Student: The target is the bacterial RNA-binding protein KhpA: MEDLIRFIAENLTGDPDSIEVESYERSGTTVYELRVPASDMGRVIGRHGRMAAAIRRVINAAPLAAGQRCILDIEEAA
The starting binder is an antibody Fv: VH: QVQLQQSAAELARPGASVKMSCKASGYNFTFYIMHWVKQRPGQGLEWIGYIFPIVEITEYNQNFKDKTTLTADKSSSTAYMQLNSLTSEDSAVYYCARLNVLREDNYWGQGTLVTVSA VL: DIVLTQSPASLAVSLGQRATISCRASESINDDGKPYLNWFQQTPGQPPKLLIYGASKLASGVPARFSGSGSGTDFSLNIHPMEEDDTAMYFCQQEVGEVLTFGGGTKLEIK

The predicted pose of the binder on its target:
Amino acid sequence: MEDLIRFIAENLTGDPDSIEVESYERSGTTVYELRVPASDMGRVIGRHGRMAAAIRRVINAAPLAAGQRCILDIEEAA
Amino acid sequence: QVQLQQSAAELARPGASVKMSCKASGYNFTFYIMHWVKQRPGQGLEWIGYIFPIVEITEYNQNFKDKTTLTADKSSSTAYMQLNSLTSEDSAVYYCARLNVLREDNYWGQGTLVTVSA
Amino acid sequence: DIVLTQSPASLAVSLGQRATISCRASESINDDGKPYLNWFQQTPGQPPKLLIYGASKLASGVPARFSGSGSGTDFSLNIHPMEEDDTAMYFCQQEVGEVLTFGGGTKLEIK
């Protein structure tokens, strides 16, 4: 899952070295944190949030073995 | 080796539609944005829009929003562009391209010539 | 949308001399220090070929006589020394946000 999120973000930003993806569990939910530079936030969020919503659909449609709820948090890198 | 192979030239009449293809090889097609670009004879390059296959998102230049439809077939690694309601203004070469402004990974198809004549 | 204005529209340069092509953006395209600008070369009947990415980075296989510079709104492509094979159209291209734009192009010829 982290690799999938990373691949999508790398293609949107064009800068793989500035992308950070981390995960942790919270009450049966897996939380993925995607950190991107401020200048790339527009590409990752998309017009009216369309790109972010589409990414969230893809990660929540992951293989049946996952069964788990996944949250994607998209944040600016420091 | 990355290759973008575009479909053959099209000859069409005003008011018709054409659908052209761009077949990708040498990389994972679904993970990369595919751009489409118009170039009239002796003119500059005009961005039409893109499709991002894995997330199934399309974006259009406002000038092309009612003229074009971008689709992709992930199983065949092929992007498609349909042009509707053709006029002489649509006579151009159309390119598919995988573009990046921060990395050198920039690839262009060979272009598809569309000629619209009465 | 960010408008890219190239100048000159046409340029004739003697062999061995310096050619300079300007690309001006209507608003800044490197707010975080990342210059989102490509330069392409196009010969007649061919698709564009990448010369410079990230405003100043030379693409693999491109001769060192090509160089790019600039930041913010003002960018330049420099060719020195000018060679016969450099006769072509040149385009700048940016992508900041969701919209991709090209400069109007510069025709470069041998004087």
Where do they meet?

Tutor: On a mostly helical surface. The heavy chain (HC) covers a hydrophobic patch including Phe7, Ile8, Leu12 and Met51, and reaches Asn11 and Arg50. The light chain (LC) meets Ser39, Arg43 and Arg47. Binder residues carry HC or LC, numbered sequentially along each chain; unlabelled residues are the target's. All structures and binding outcomes here are computed, not measured. Each step is compared with the reference, the best design so far.

Student: Are HC F31G, LC D32Y and LC E95D together harmful or helpful to the complex?

Tutor: Helpful, by prediction, and they enter the reference. HC Gly31 gives up packing against Leu4 and Phe7 but keeps the backbone hydrogen bond to Asn11. LC Tyr32 trades a hydrogen bond to Ser39 for broader packing that includes Ala38, and LC Asp95 forms a salt bridge with Arg43. No single change can take the credit.

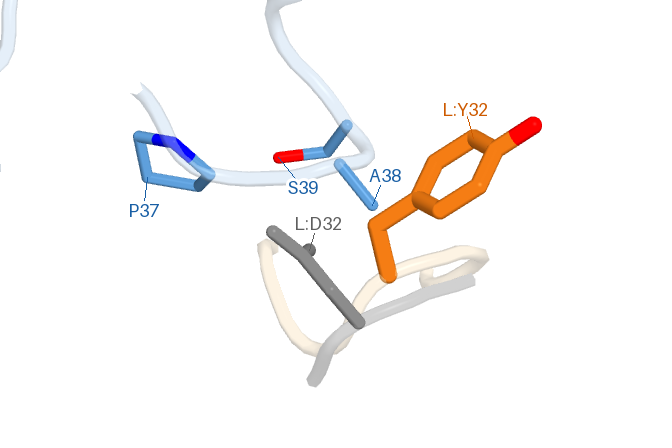
LC D32Y beside Pro37, Ala38 and Ser39, with the old side chain gray, the new one orange and target residues blue. Each close-up shows one of several predicted models, with close polar atoms joined by dashes; some don't hold up in repeat predictions, and the text doesn't count them.

Student: Do HC I57L and LC G97N weaken the interaction?

Tutor: No, it is predicted to tighten, and both are kept. HC Leu57 holds Arg50 and Met51 but leaves Ala54, while LC Asn97 grazes Arg47. Elsewhere some packing appears and salt bridges disappear, so the contacts don't clearly explain the gain.

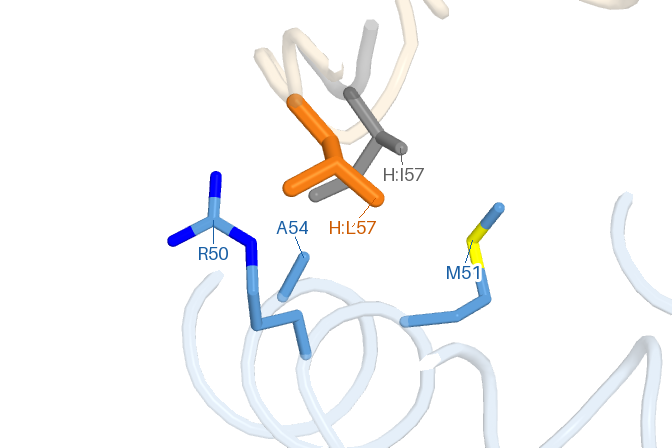
HC I57L with Arg50, Met51 and Ala54.

Student: What do HC E59R and LC Y36F do to binding?

Tutor: They greatly weaken predicted binding, leaving no reliable model of the complex. HC Glu59 pairs with Arg50 in the reference, so an arginine there probably meets repulsion. LC Phe36 also lacks the hydroxyl available to bond with Ser39's backbone.

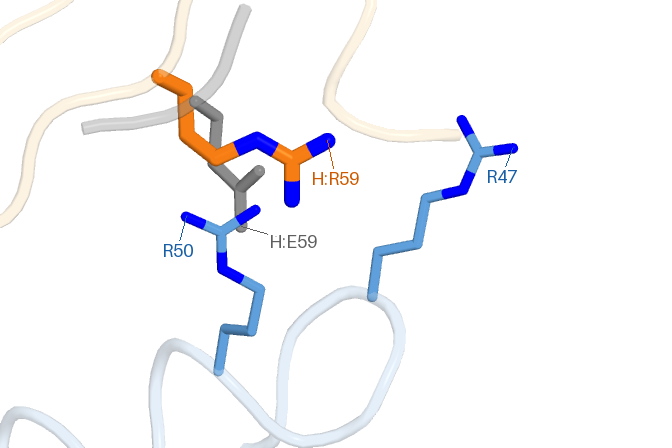
HC E59R with Arg47 and Arg50.

Student: Judge the HC G31R variant: does binding drop?

Tutor: Yes, the prediction drops sharply. The arginine lies against Phe7, but the Asn11 backbone bond goes, and HC Asn28 and HC Ile54 lose Phe7. The side chain seems to displace better contacts.

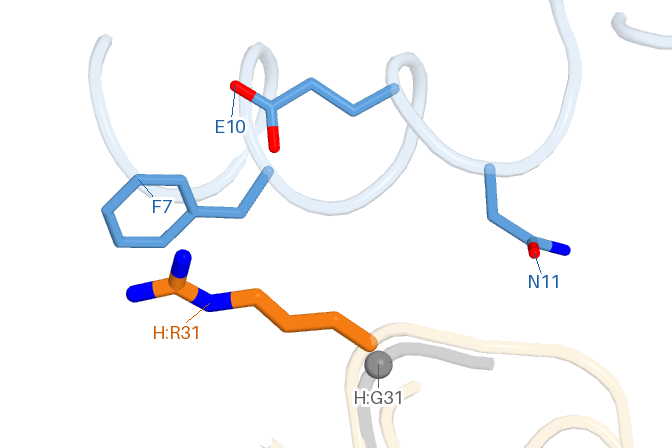
HC G31R with Phe7, Glu10 and Asn11.

Student: With HC G31Y and LC Y32D, would the complex be more or less stable?

Tutor: Much less stable, as modelled. HC Tyr31 keeps the Asn11 bond, yet again takes Phe7 from HC Asn28 and HC Ile54. LC Asp32 also gives up Ala38.

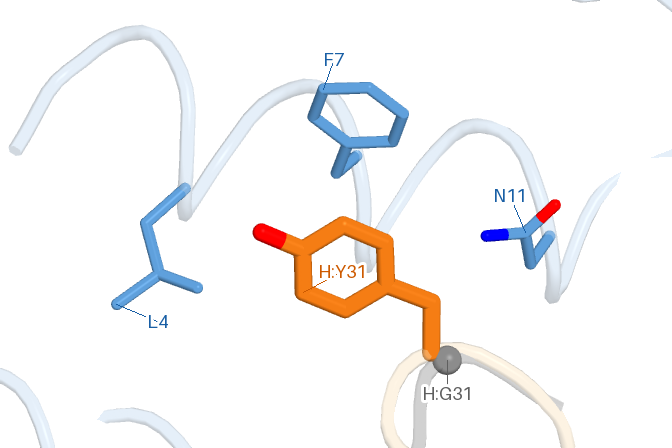
HC G31Y with Leu4, Phe7 and Asn11.

Student: Estimate whether HC F52L improves, impairs or maintains binding.

Tutor: It is expected to impair it. The ring spans Ile8, Leu12 and Met51, whereas leucine reaches only Met51, and HC Val55 loses Ile8 too. Being hydrophobic is apparently not enough without the ring's breadth.

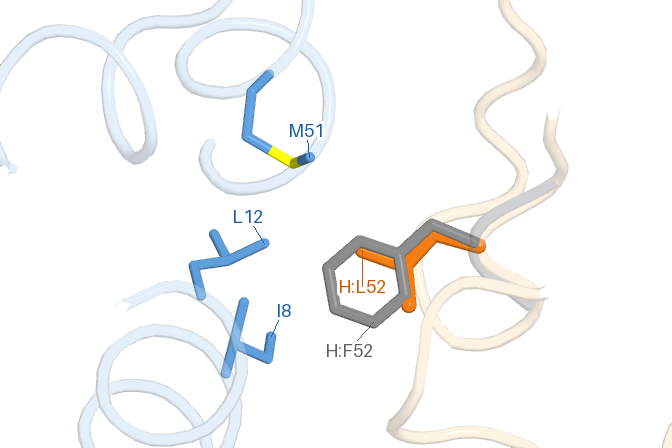
HC F52L with Ile8, Leu12 and Met51.

Student: Are HC Y32W, HC L57V and LC D95E harmful or helpful?

Tutor: Very harmful, in the prediction. HC Trp32 still rests on Asn11, but the shorter HC Val57 loses Arg50. LC Glu95 keeps the Arg43 salt bridge without the backbone hydrogen bond. The blame can't be apportioned.

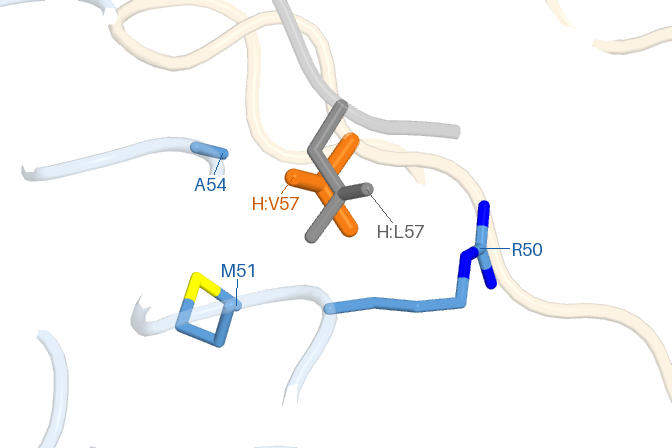
HC L57V with Arg50, Met51 and Ala54.

Student: Do HC G31E, HC Y32N and HC Y50F weaken the interaction?

Tutor: Yes, the modelled interaction weakens. HC Asn32 adds a hydrogen bond to Asn11, and HC Phe50 settles against Met51. But HC Glu31 takes Phe7 from HC Asn28 and HC Ile54, which may outweigh those gains.

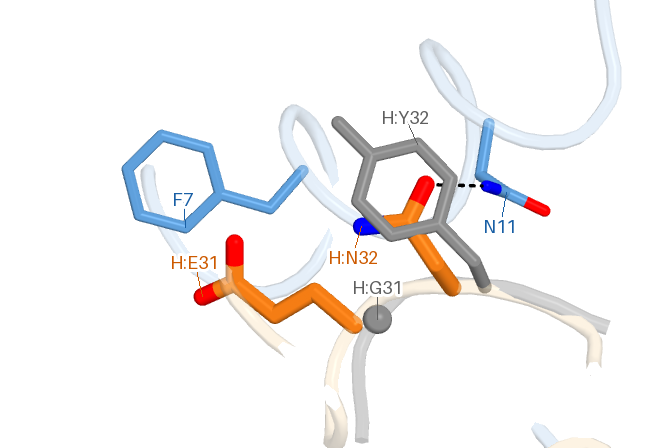
HC G31E and HC Y32N with Phe7 and Asn11.

Student: What do HC G31Y and HC F52S do to binding?

Tutor: Predicted binding weakens severely, with no dependable placement on the target. Presumably tyrosine crowds Phe7, while small, polar serine cannot cover Ile8, Leu12 and Met51.

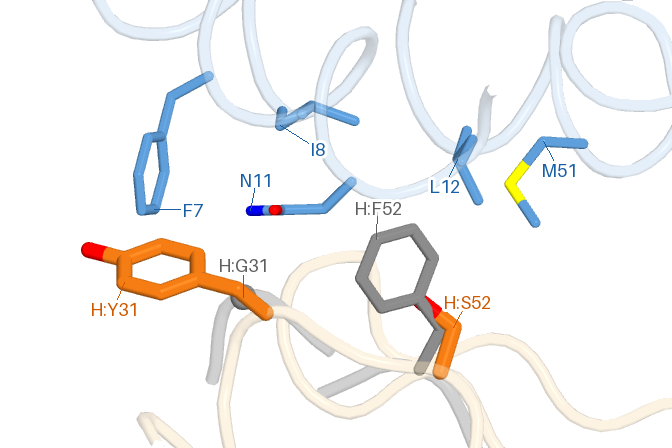
HC G31Y and HC F52S with Phe7, Ile8, Asn11, Leu12 and Met51.

Student: Judge HC I54F with HC R103H: does binding drop?

Tutor: Yes, computed binding drops. HC Phe54 gains Val58 but loses Phe7, and HC Val55 leaves Ile8. HC His103 only brushes Gly14, where arginine also skims Glu10, Thr13 and Pro16. Either change could be responsible.

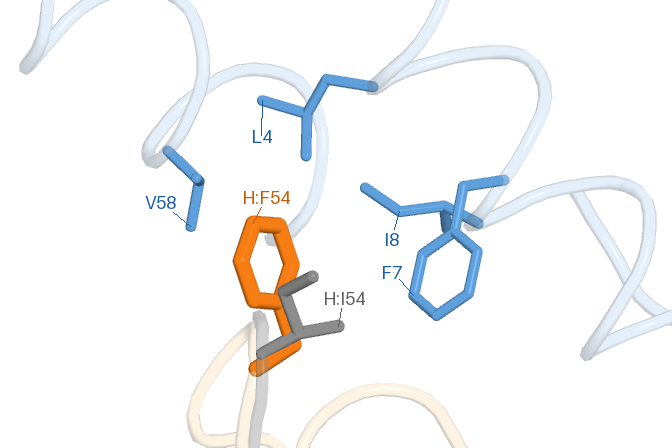
HC I54F with Leu4, Phe7, Ile8 and Val58.

Student: Would HC N28H and HC L57F make the complex more or less stable?

Tutor: Less stable, by prediction. HC Phe57 adds Ala54, but HC His28 loses Phe7, and HC Glu59 no longer packs against Arg50. The added contact seems not to repay the losses.

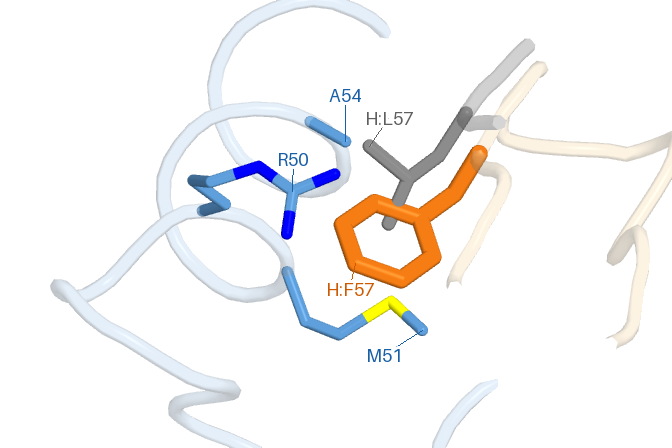
HC L57F with Arg50, Met51 and Ala54.

Student: Estimate the effect of HC G31N and HC L57A.

Tutor: They are expected to impair binding badly, and no convincing complex emerges. Asparagine may crowd Phe7, and alanine is probably too short to cover Arg50 and Met51.

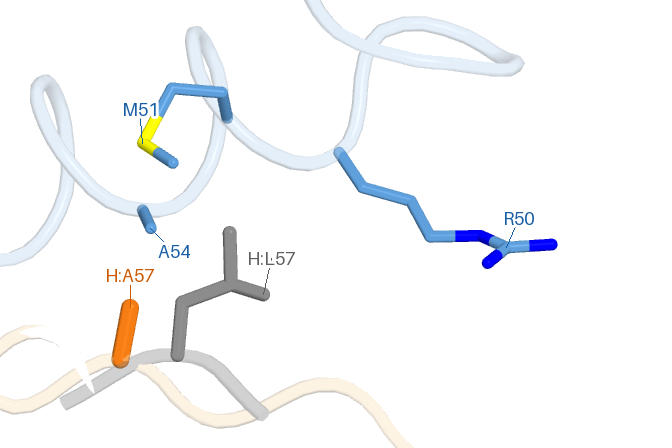
HC L57A with Arg50, Met51 and Ala54.

Student: Is HC T58Q harmful or helpful?

Tutor: Neither; it is predicted to be roughly neutral, and the reference stands. Both residues bond to Arg50 through their backbone, which likely makes the side chain less important.

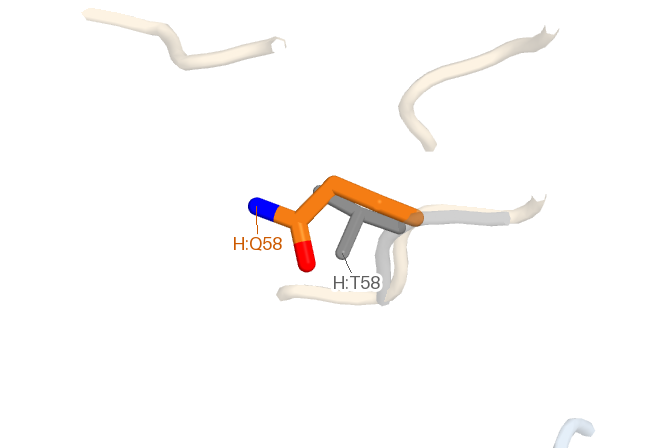
HC T58Q, with no target residue close enough to draw.

Student: Does HC D105E weaken the interaction?

Tutor: No, the computed interaction tightens, and this becomes the reference. Neither residue makes steady contact with the target, so the effect is presumably indirect. HC Glu59 gains a salt bridge with Arg47 and HC Tyr50 packs against Met51, although HC Val55 loses Ile8 and LC Tyr36 loses Arg43.

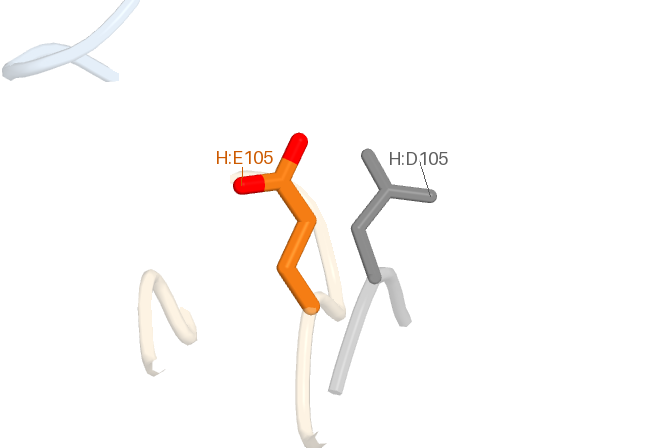
HC D105E, with no target residue close enough to draw.

Student: What does HC G31A do to binding?

Tutor: It weakens predicted binding greatly. Alanine touches Phe7 and keeps the Asn11 backbone bond, but HC Tyr32 loses its hydrogen bond to Asn11, and HC Asn100 and HC Leu102 lose Thr13. Even a methyl group seems to disturb the fit.

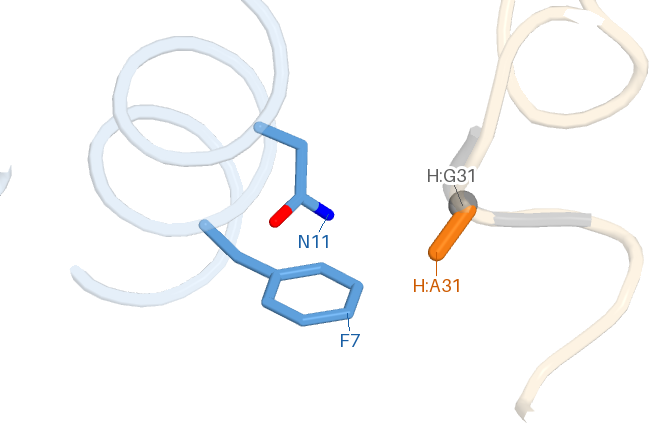
HC G31A with Phe7 and Asn11.

Student: Judge HC Y32V, HC V55L and HC E56Q: does binding drop?

Tutor: Yes, it is predicted to drop. HC Leu55 adds Ile8 and a backbone bond to Arg57, while HC Gln56, like glutamate, only grazes Arg57. HC Val32 loses the hydrogen bond and most packing with Asn11, plausibly the main cost.

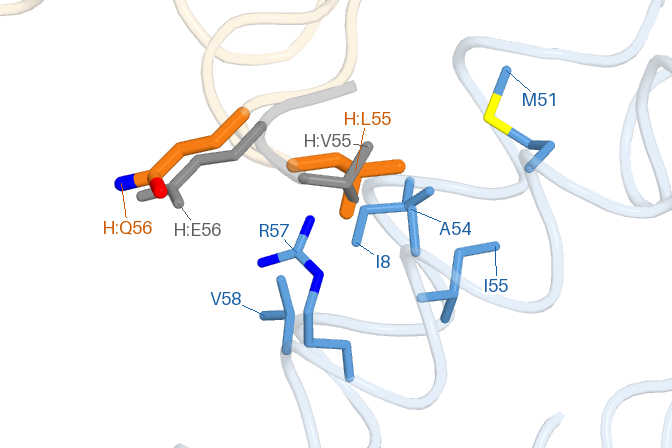
HC V55L and HC E56Q with Ile8, Met51, Ala54, Ile55, Arg57 and Val58.

Student: Would HC N100F make the complex more or less stable?

Tutor: Less stable, as computed. Asparagine hydrogen-bonds to Arg43 and the backbones of Asn11 and Thr13. The ring lies against Leu12, Thr13, Gly14 and Arg43 but cannot replace those bonds, suggesting that this spot needs a polar partner.

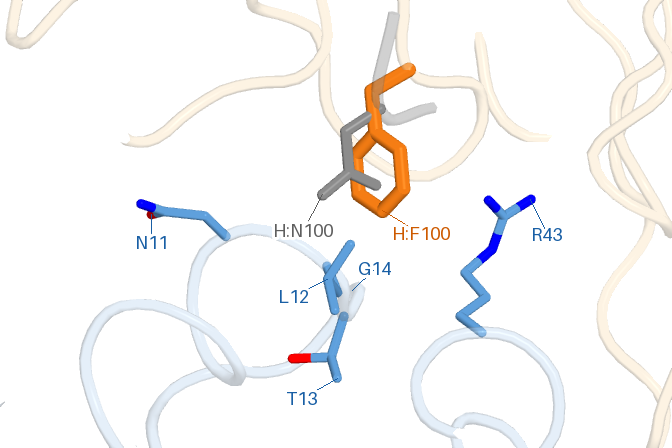
HC N100F with Asn11, Leu12, Thr13, Gly14 and Arg43.

Student: Estimate the effect of HC I54W and HC N100K.

Tutor: They are expected to impair binding heavily. HC Trp54 reaches Ile55 and Val58 but abandons Phe7. HC Lys100 loses asparagine's hydrogen bonds and only grazes Asn11; its charge may also sit poorly near Arg43.

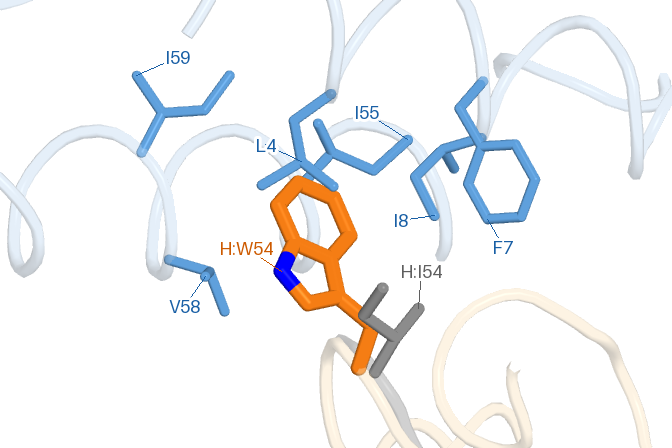
HC I54W with Leu4, Phe7, Ile8, Ile55, Val58 and Ile59.

Student: Which design is best overall?

Tutor: The one carrying HC F31G, HC I57L, HC D105E, LC D32Y, LC E95D and LC G97N. It is predicted to bind far better than the start, with a confidently modelled interface: VH: QVQLQQSAAELARPGASVKMSCKASGYNFTGYIMHWVKQRPGQGLEWIGYIFPIVELTEYNQNFKDKTTLTADKSSSTAYMQLNSLTSEDSAVYYCARLNVLREENYWGQGTLVTVSA VL: DIVLTQSPASLAVSLGQRATISCRASESINDYGKPYLNWFQQTPGQPPKLLIYGASKLASGVPARFSGSGSGTDFSLNIHPMEEDDTAMYFCQQDVNEVLTFGGGTKLEIK

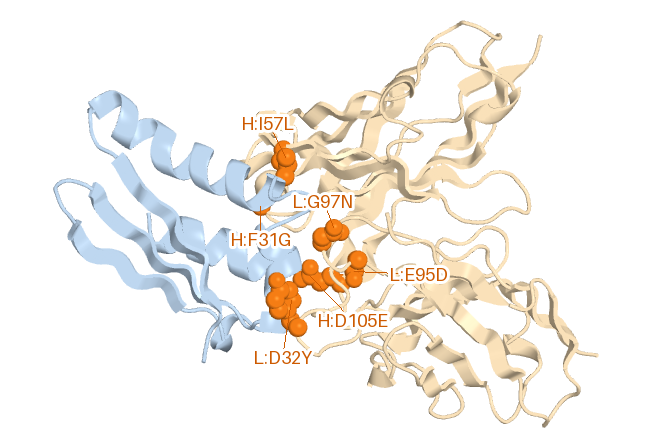
The final complex, with the target pale blue, the binder pale orange and side chains that differ from the start as orange spheres.

Student: So what does this target want from a binder?

Tutor: The predictions favor close hydrophobic packing bordered by specific polar contacts. The clearest evidence, from single changes, supports glycine at HC 31 beside Phe7, a broad ring at HC 52 over Ile8, Leu12 and Met51, and a small hydrogen-bonding amide at HC 100. Glutamate is favored at HC 105, apparently indirectly.

Combined changes more tentatively favor medium aliphatic side chains, HC Ile54 and HC Leu57, on the patch, with HC Tyr32 at Asn11 and LC Tyr32 by Ala38 and Ser39. The arginines suit acidic partners: HC Glu59 for Arg47 and Arg50, and LC Asp95 for Arg43.

The predictions argue against adding a side chain at HC 31, shrinking HC 52 or HC 57, putting large rings at HC 54, bringing positive charge near the arginines, or trading HC Asn100's hydrogen bonds for packing.